# Designing a minibinder for a cupin barrel protein

How can a small protein grip a surface that mixes opposite charges with only modest hydrophobic patches? This site on a Cupin 2 conserved barrel domain-containing protein from Nitrospirota sets glutamates beside lysines and arginine. Water already solvates these groups well, so a binder must compensate for the water it displaces.

Target sequence: MHIYNVSDLALNNECECVLGSTDLKTHACYLVYGVLKLDEKERLIKAGKGHEEIVCLTSGEVLLKGEKETFNLKQGQAFHIKGDEAYLMDNAGSVDAVYVIAGGHSEAHNHKWEG

Starting binder, 94 residues: MKRKIEILKKVVELVLKNILSEEDVKELEKFLKKALEGKASYEEAERLFNKISPKLKDGVIVVNGKMTAEQKEELSDLLSEAFPDKVFRVRVRN

Predicted complex (target, then binder):
């Protein structure tokens, strides 16, 4: 068992730590820990083709600007992203925003590959 | 297959030159030259990318310069298609 200091890893790596197949030796799931600095704007939030994500804000407040909708996300709130969806995320609060993303393969891909 | 080779050529040109060793870049440039001449096969592309994939880490990919939102989205999708076992976060720095 390995414990990952994801907050420290993120701060030393462009404010995003990705735990995926490199560290986990599996592609069944992955995690992103991210920090969006005060006044930072337009960070791309997108799962990529073949993946889906849940984005959960653990601190601060952000504005998510997508093609079809724009909305705020506050501490303790989460939303679902499919691989064809994308948002630009702005810090909309007064402190650094902190988020965790849980991700995996889209359902269509899993049906093709399940054994 | 033909679409996958085209995706791999674009990913090599746009991304991998920024994040790989000099030796691996030379191999990719040799492959790219063959691919631009229409002489690269799907099997060659797959073998090369399978060789390189274990050398790549999940993480943030920083692109210097300006990109539109659409360009960032396209790059994210291309990376996911080229390396389906990896997770990349695309970031642009001016």
């Amino acid at each position: 068992m390995h414990i990952y200091n994801v907050s420290d890893l993120a701060l030393n790596n462009e404010c995003e730590c990705v735990l995926g197949s490199t560290d986990l030796k599996t592609h069944a799931c992955y995690l992103v820990y991210g920090v969006l600095k005060l006044d930072e704007k337009e960070r791309l939030i997108k799962a990529g083709k073949g993946h889906e994500e849940i984005v959960c804000l653990t601190s601060g407040e952000v504005l998510l600007k997508g093609e079809k909708e724009t909305f705020n996300l506050k501490q303790g709130q989460a939303f679902h992203i499919k691989g064809d969806e994308a948002y630009l995320m702005d810090n909309a609060g007064s402190v650094d925003a902190v988020y965790v993303i849980a991700g995996g393969h889209s359902e269509a891909h899993n049906h093709k590959w399940e054994g | 297959m033909k679409r996958k080779i085209e995706i791999l050529k674009k990913v090599v040109e746009l991304v991998l030159k920024n994040i790989l060793s000099e030796e691996d870049v030379k191999e990719l440039e040799k492959f790219l030259k063959k691919a631009l001449e229409g002489k690269a096969s799907y099997e060659e592309a797959e073998r090369l990318f399978n060789k390189i994939s274990p050398k790549l880490k999940d993480g943030v990919i920083v692109v210097n310069g300006k990109m539109t939102a659409e360009q960032k989205e396209e790059l994210s999708d291309l990376l996911s298609e080229a390396f389906p076992d990896k997770v990349f976060r695309v970031r642009v720095r001016n």

All structures and binding outcomes here come from computation, and none from measurement.

Initially, the binder's strands face target E14, E16 and V18, its fourth helix meets target K46 and K49, and its loops reach target S21, T22 and H27. Every mutation is in the binder. Each mutant is built from and compared with the reference, the best design so far.

## S76E, P84L and R91Y

What follows from adding an acid to the fourth helix, a leucine to a loop and a tyrosine to the second strand?

Prediction: Modelled affinity decreases sharply. In the reference, S76 touches target K46, the P84 backbone hydrogen-bonds to target H27, and R91 pairs with target E16. The mutant cannot be placed reliably, so its contacts offer no explanation.

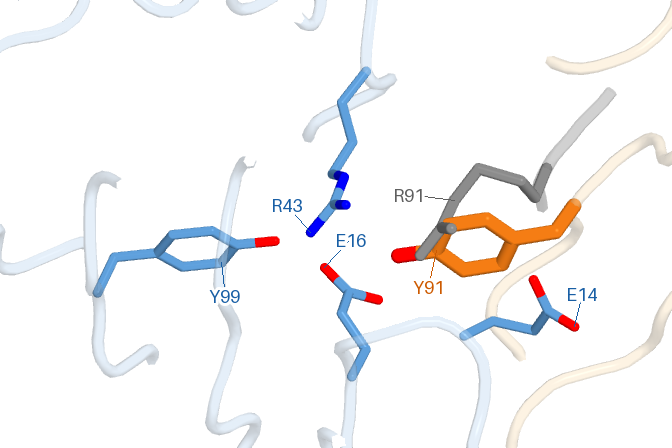
R91Y, with the old side chain gray, the new one orange, and target E14, E16, R43 and Y99 blue. In every panel, a dashed line is a polar contact in that particular model; a bond that most other predictions lack is treated as absent in the text.

## K57D, D85S and R91E

How does the binder respond when two basic residues turn acidic and a loop aspartate becomes serine?

Prediction: Its computed affinity decreases. Binder E91 gains a salt bridge to target R43, but lacks arginine's bridge to target E16 and lies near both that acid and target E14. Binder D57 largely leaves target T22, while S85 adds contact with target H27. Repulsion plausibly outweighs the gains.

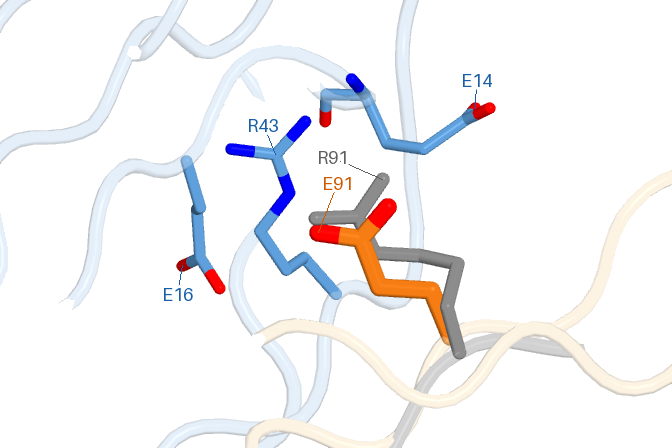
R91E beside target E14, E16 and R43.

## S80Y, R89F and R91D

What if two aromatic rings arrive together with an aspartate?

Prediction: There is a large decrease in predicted affinity. No dependable bound arrangement emerges. In the reference, helix residue S80 lies against target G48 and K49, while on the second strand R89 bridges to target E16 and E53, and R91 to target E16. Removing both arginines probably leaves these acids poorly matched.

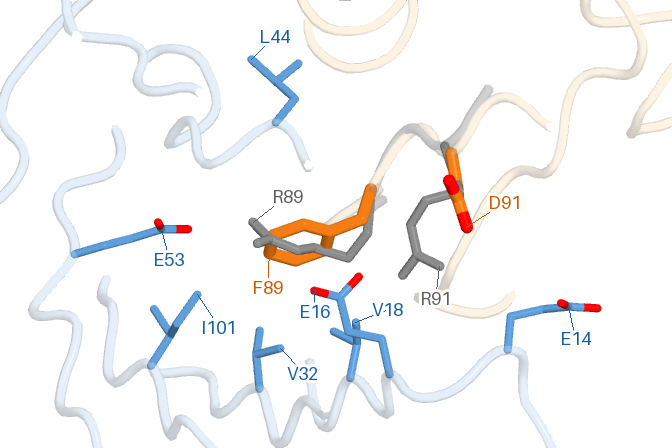
R89F and R91D near target E14, E16, V18, V32 and E53.

## D58N and S80G

What does neutralizing a loop aspartate do alongside a glycine in the helix?

Prediction: Expected affinity decreases. Binder N58 stays against target V18 and G20 but loses the hydrogen bonds to target S21 and T22, and binder K57 also leaves that threonine. G80 gives up serine's contacts with target G48 and K49 and may loosen the helix. Either mutation could be responsible.

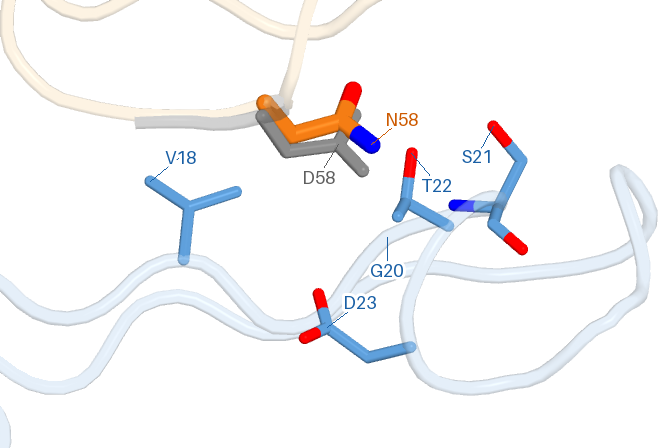
D58N with target V18, G20, S21 and T22.

## V62A and R91E

How does glutamate at 91 fare with a smaller side chain on the first strand?

Prediction: The pair decreases modelled affinity. Binder A62 no longer reaches target E14. E91 again pairs with target R43 while facing the like charge of target E16, apparently an unfavorable trade.

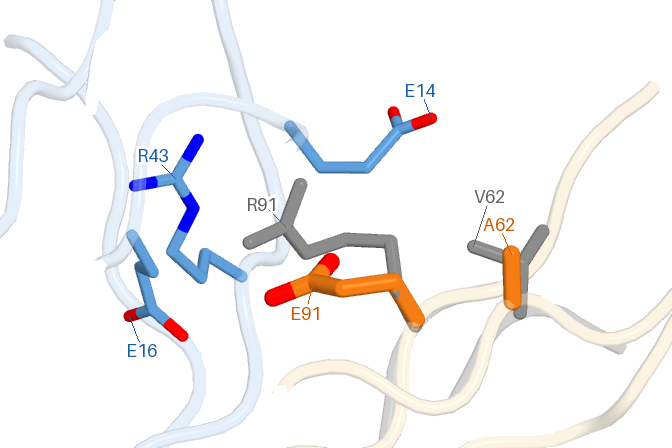
R91E and V62A near target E14, E16 and R43.

## E81R, P84G and V90A

What comes of reversing a helix charge while trimming a loop residue and a strand residue?

Prediction: Computed affinity decreases greatly, and the model finds no trustworthy placement. Reference E81 forms a salt bridge with target K49, which arginine would likely repel. P84 bonds to target H27 through its backbone and V90 only grazes target L44, so those mutations may act through the binder's own shape.

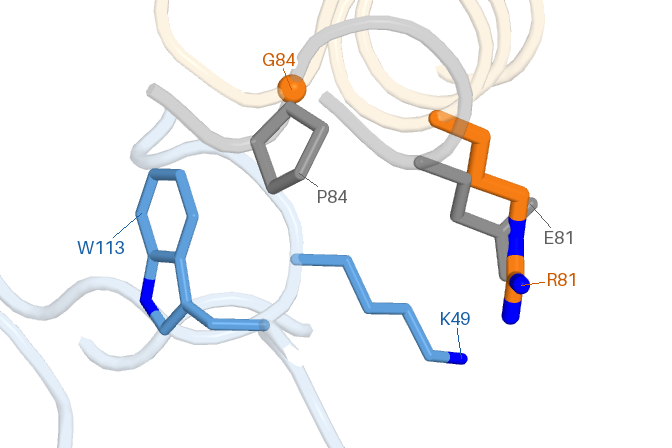
E81R and P84G with target K49 and W113.

## V62H, S80T and R91K

What happens if position 91 stays positive while histidine and threonine enter elsewhere?

Prediction: Affinity is predicted to decrease. Binder K91 keeps the hydrogen bond to the target E14 backbone but now merely touches target E16, so a missing polar link may contribute. H62 still meets target E14, although binder V60 no longer does, and T80 exchanges target K49 for target H51.

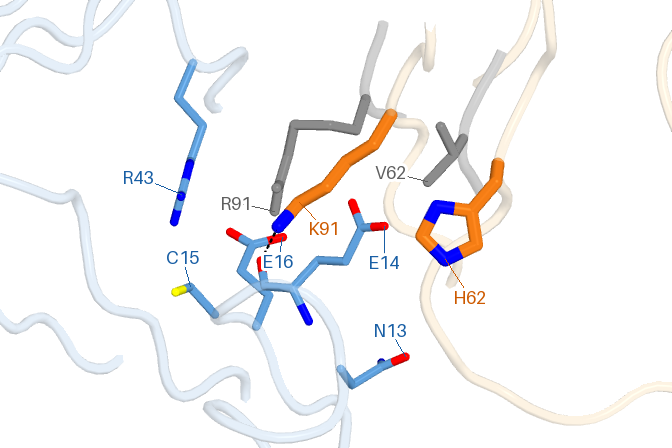
R91K and V62H near target N13, E14, E16 and R43.

## P54A and V60P

What if a proline leaves the third helix and another enters the first strand?

Prediction: Modelled affinity increases, and both mutations pass into the new reference. Binder P60 keeps valine's contacts with target E14 and E16 and also reaches target N13. Elsewhere, binder S80 gains a hydrogen bond to the target K49 backbone, and R91 a salt bridge to target E40. Proline may hold the strand in a suitable shape. Position 54 has no lasting target contact before or after, but alanine could steady its helix, so the credit cannot be assigned.

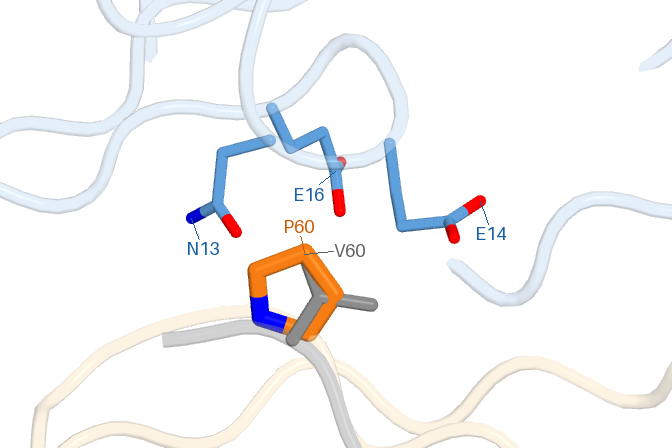
V60P beside target N13, E14 and E16.

## D58N and V62K

How does asparagine at 58 combine with a lysine on the first strand?

Prediction: Together they decrease expected affinity. Binder K62 adds a salt bridge to its contact with target E14, while N58 retains only target V18, losing target G20, S21 and T22. An exposed salt bridge often yields little, and may not repay the other changes.

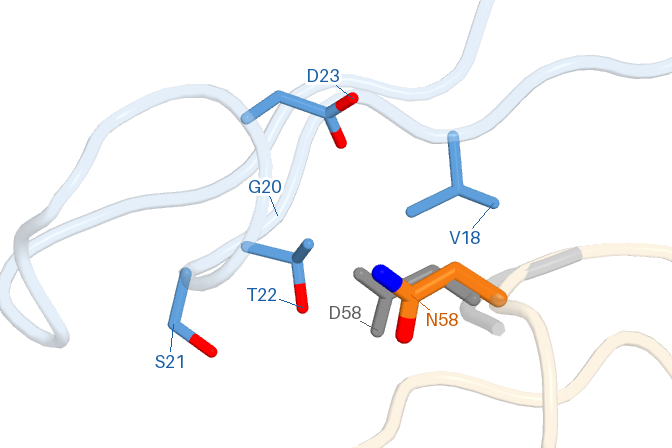
D58N near target V18, G20, S21, T22 and D23.

## P60F, E73D and D77S

What results from a bulky ring at 60 and two shorter side chains on the fourth helix?

Prediction: A steep decrease in computed affinity follows. Binder F60 loses proline's contact with target E16. D73 gains a salt bridge to target K46 but leaves target A86, while S77 trades its bridge to that lysine for a hydrogen bond and leaves target K49. Disturbing both strand and helix may explain the size of the loss.

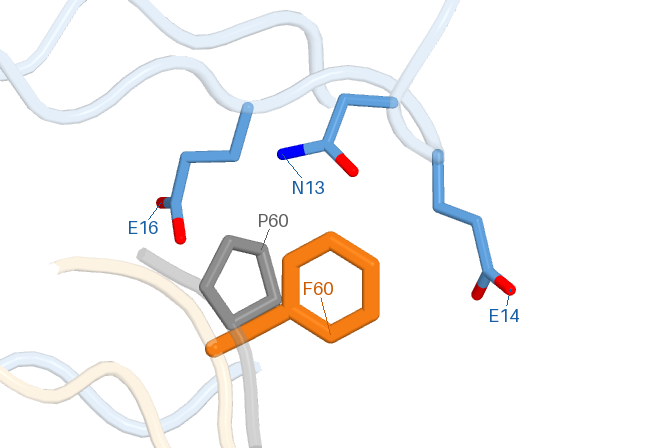
P60F with target N13, E14 and E16.

## G59Q, K86E and R91Y

How does tyrosine at 91 behave beside a first-strand glutamine and a loop glutamate?

Prediction: Modelled affinity decreases. Binder Y91 hydrogen-bonds to target R43 but lacks arginine's bridges to target E16 and E40. E86 turns glancing contacts into hydrogen bonds with target S21 and H27. Q59 hardly meets the target, yet neighboring D58 loses contact with target V18 and a backbone bond to target T22, hinting that the loop shifts.

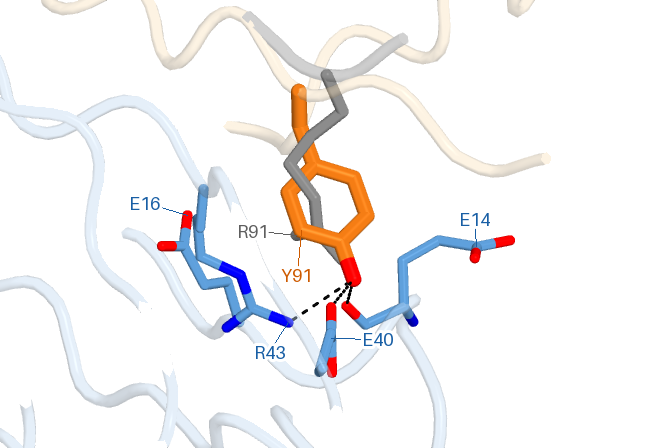
R91Y among target E14, E16, E40 and R43.

## V62Y, D85L and K86S

What if two adjacent loop charges are removed and position 62 becomes aromatic?

Prediction: This mutant's predicted affinity decreases markedly. Binder Y62 adds a hydrogen bond to the target N13 backbone, but binder P60 loses target N13 and E14, perhaps crowded out by the ring. L85 preserves the backbone bonds to target S21 and H27, and S86, like the lysine, stays at the margin. These contacts only partly explain so large a change.

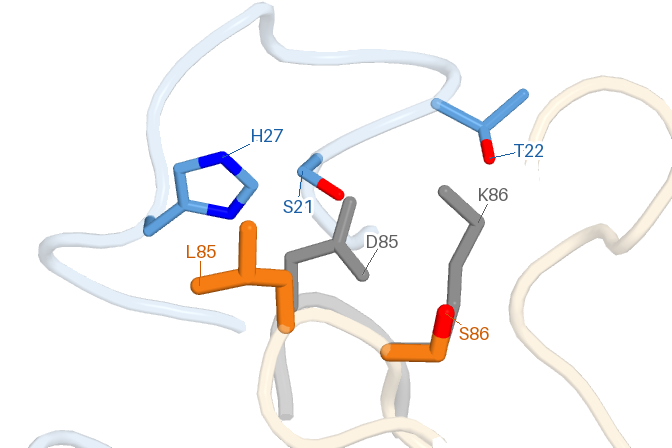
D85L and K86S near target S21, T22 and H27.

## D85N, R91Q and R93K

What do two neutral amides and a second-strand lysine bring?

Prediction: Expected affinity stays about level. Binder Q91 gives up arginine's salt bridges but hydrogen-bonds to target E16, keeps the bond to the target E14 backbone and removes a like charge beside target R43. These effects may cancel. K93 preserves the bridge to target E14, and N85 rests against target H27 instead of bonding to it.

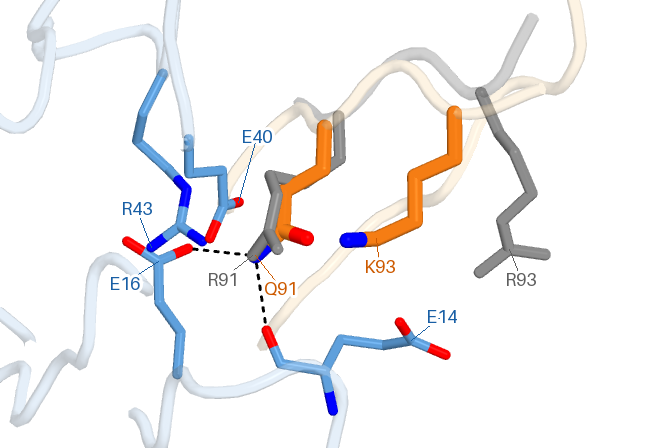
R91Q and R93K with target E14, E16, E40 and R43.

## D58N and E81M

What happens when a loop acid and a helix acid both become neutral?

Prediction: Computed affinity is essentially unchanged. Binder N58 again loses the hydrogen bonds to target S21 and T22, and M81 touches target K49 without glutamate's salt bridge. The contacts do not explain this tolerance. Either methionine compensates, or the earlier decreases with D58N owe much to its companions.

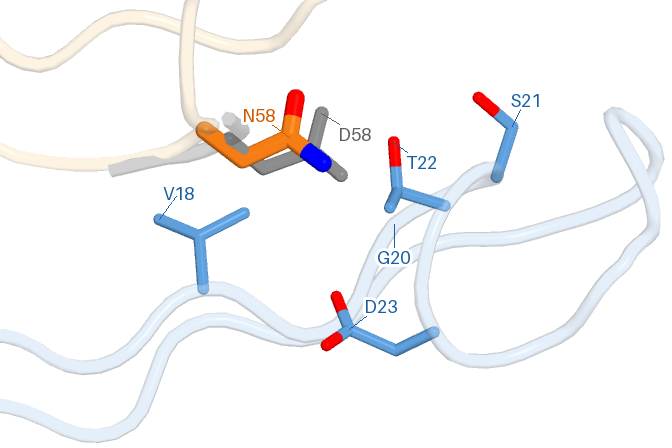
D58N alongside target V18, G20, S21 and T22.

## L56Y and R89Y

How do tyrosines fare in a loop and on the second strand?

Prediction: They decrease modelled affinity. Binder Y89 lies against target V18 and V32 and hydrogen-bonds to target E53, but arginine's bridges to target E16 and E53 disappear. Binder R91 also loses its hold on target E14. Since Y56, like leucine, only brushes target T22, position 89 is the likelier cause.

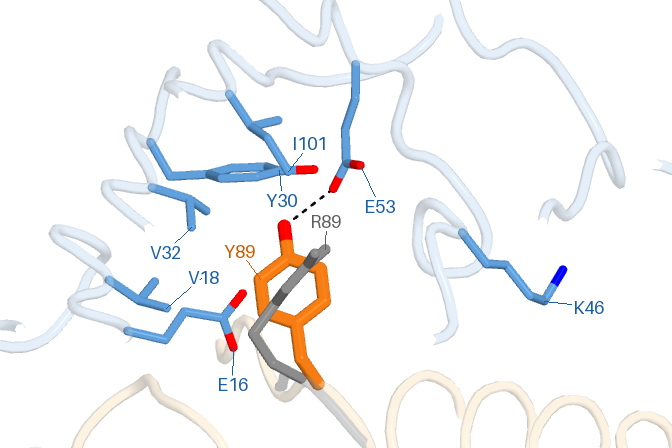
R89Y among target E16, V18, V32 and E53.

## K4M and R91Q

What does glutamine at 91 do when paired with a mutation in the first helix?

Prediction: Predicted affinity holds roughly steady. Neither lysine nor methionine at 4 keeps contact with the target. Q91 again replaces salt bridges with a hydrogen bond to target E16, which suggests that this position needs no positive charge.

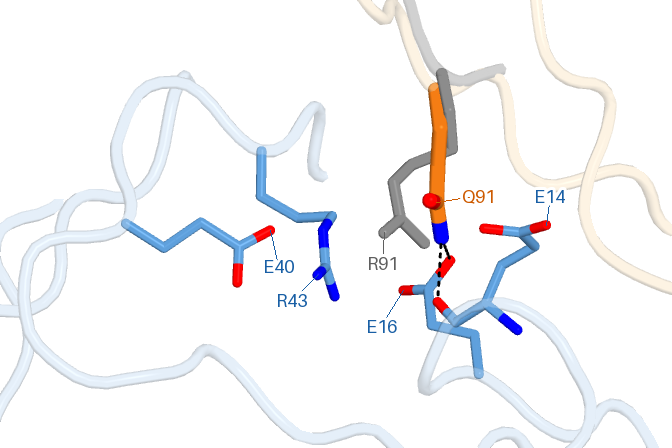
R91Q beside target E14, E16, E40 and R43.

## L28I, E73I and R91Q

What if the same glutamine comes with isoleucines in the second and fourth helices?

Prediction: Computed affinity increases, and this mutant becomes the reference. Binder I73 touches target K46 and A86 as glutamate does, while position 28 remains off the interface. Q91's hydrogen bonds and a new bridge from binder K72 to target E42 also occur in both earlier glutamine mutants, which points to the isoleucines. A nonpolar residue at 73 may suit the alanine and the lysine's hydrocarbon stem while being cheaper to remove from water, though I28 could help internally.

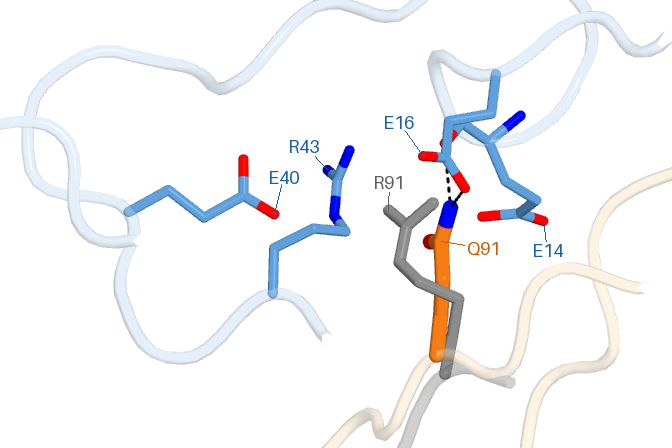
R91Q with target E14, E16, E40 and R43.

## K4R, D58Y and D77A

What follows when two aspartates become tyrosine and alanine, with arginine at 4?

Prediction: Expected affinity decreases substantially. Binder Y58 touches only target L19, abandoning aspartate's contacts and its hydrogen bonds to target S21 and T22. A77 loses the bridge to target K46 and the contact with target K49, while R4 stays uninvolved. The loss of two attachment points at once is the probable cause.

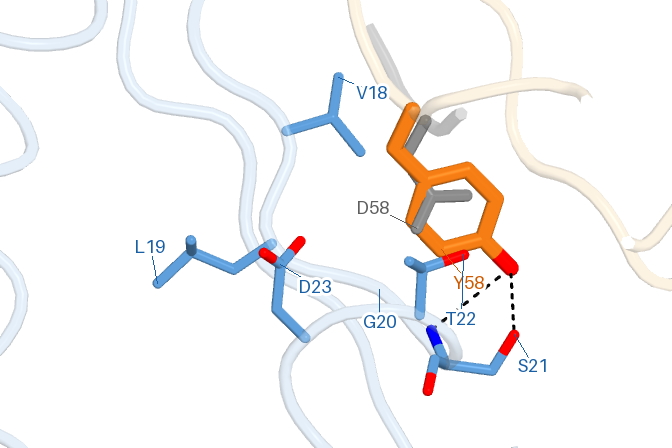
D58Y near target V18, L19, G20, S21 and T22.

## What this target wants from a binder

The best design carries L28I, P54A, V60P, E73I and R91Q. Its predicted affinity is far above that of the start, and its interface is modelled with confidence.

Final binder: MKRKIEILKKVVELVLKNILSEEDVKEIEKFLKKALEGKASYEEAERLFNKISAKLKDGPIVVNGKMTAEQKIELSDLLSEAFPDKVFRVQVRN

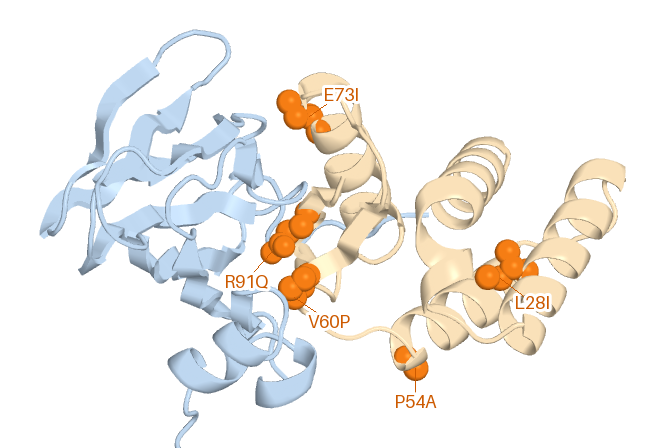
The whole final complex, with the target pale blue, the binder pale orange and the side chains that differ from the start as orange spheres.

Opposite target E14 and E16, the predictions favor a strand of hydrogen-bond donors: arginine at 89, glutamine or arginine at 91, and a basic residue at 93. Compact nonpolar residues sit alongside, with proline at 60, valine at 62, and V87 against target V18 and Y30.

On the fourth helix, the favored design offers isoleucine at 73 to target K46 and A86, aspartate at 77 to target K46, and a small serine at 80 to target G48 and K49. Binder E81 pairs with target K49 and binder D58 bonds to target S21 and T22, although neutralizing both together is tolerated.

The predictions argue against acids at 91, aromatic rings at 58, 60, 62, 89 or 91, a positive charge at 81, and removal of the acid at 77. Each of these appears only alongside other mutations, so the cautions remain inferences.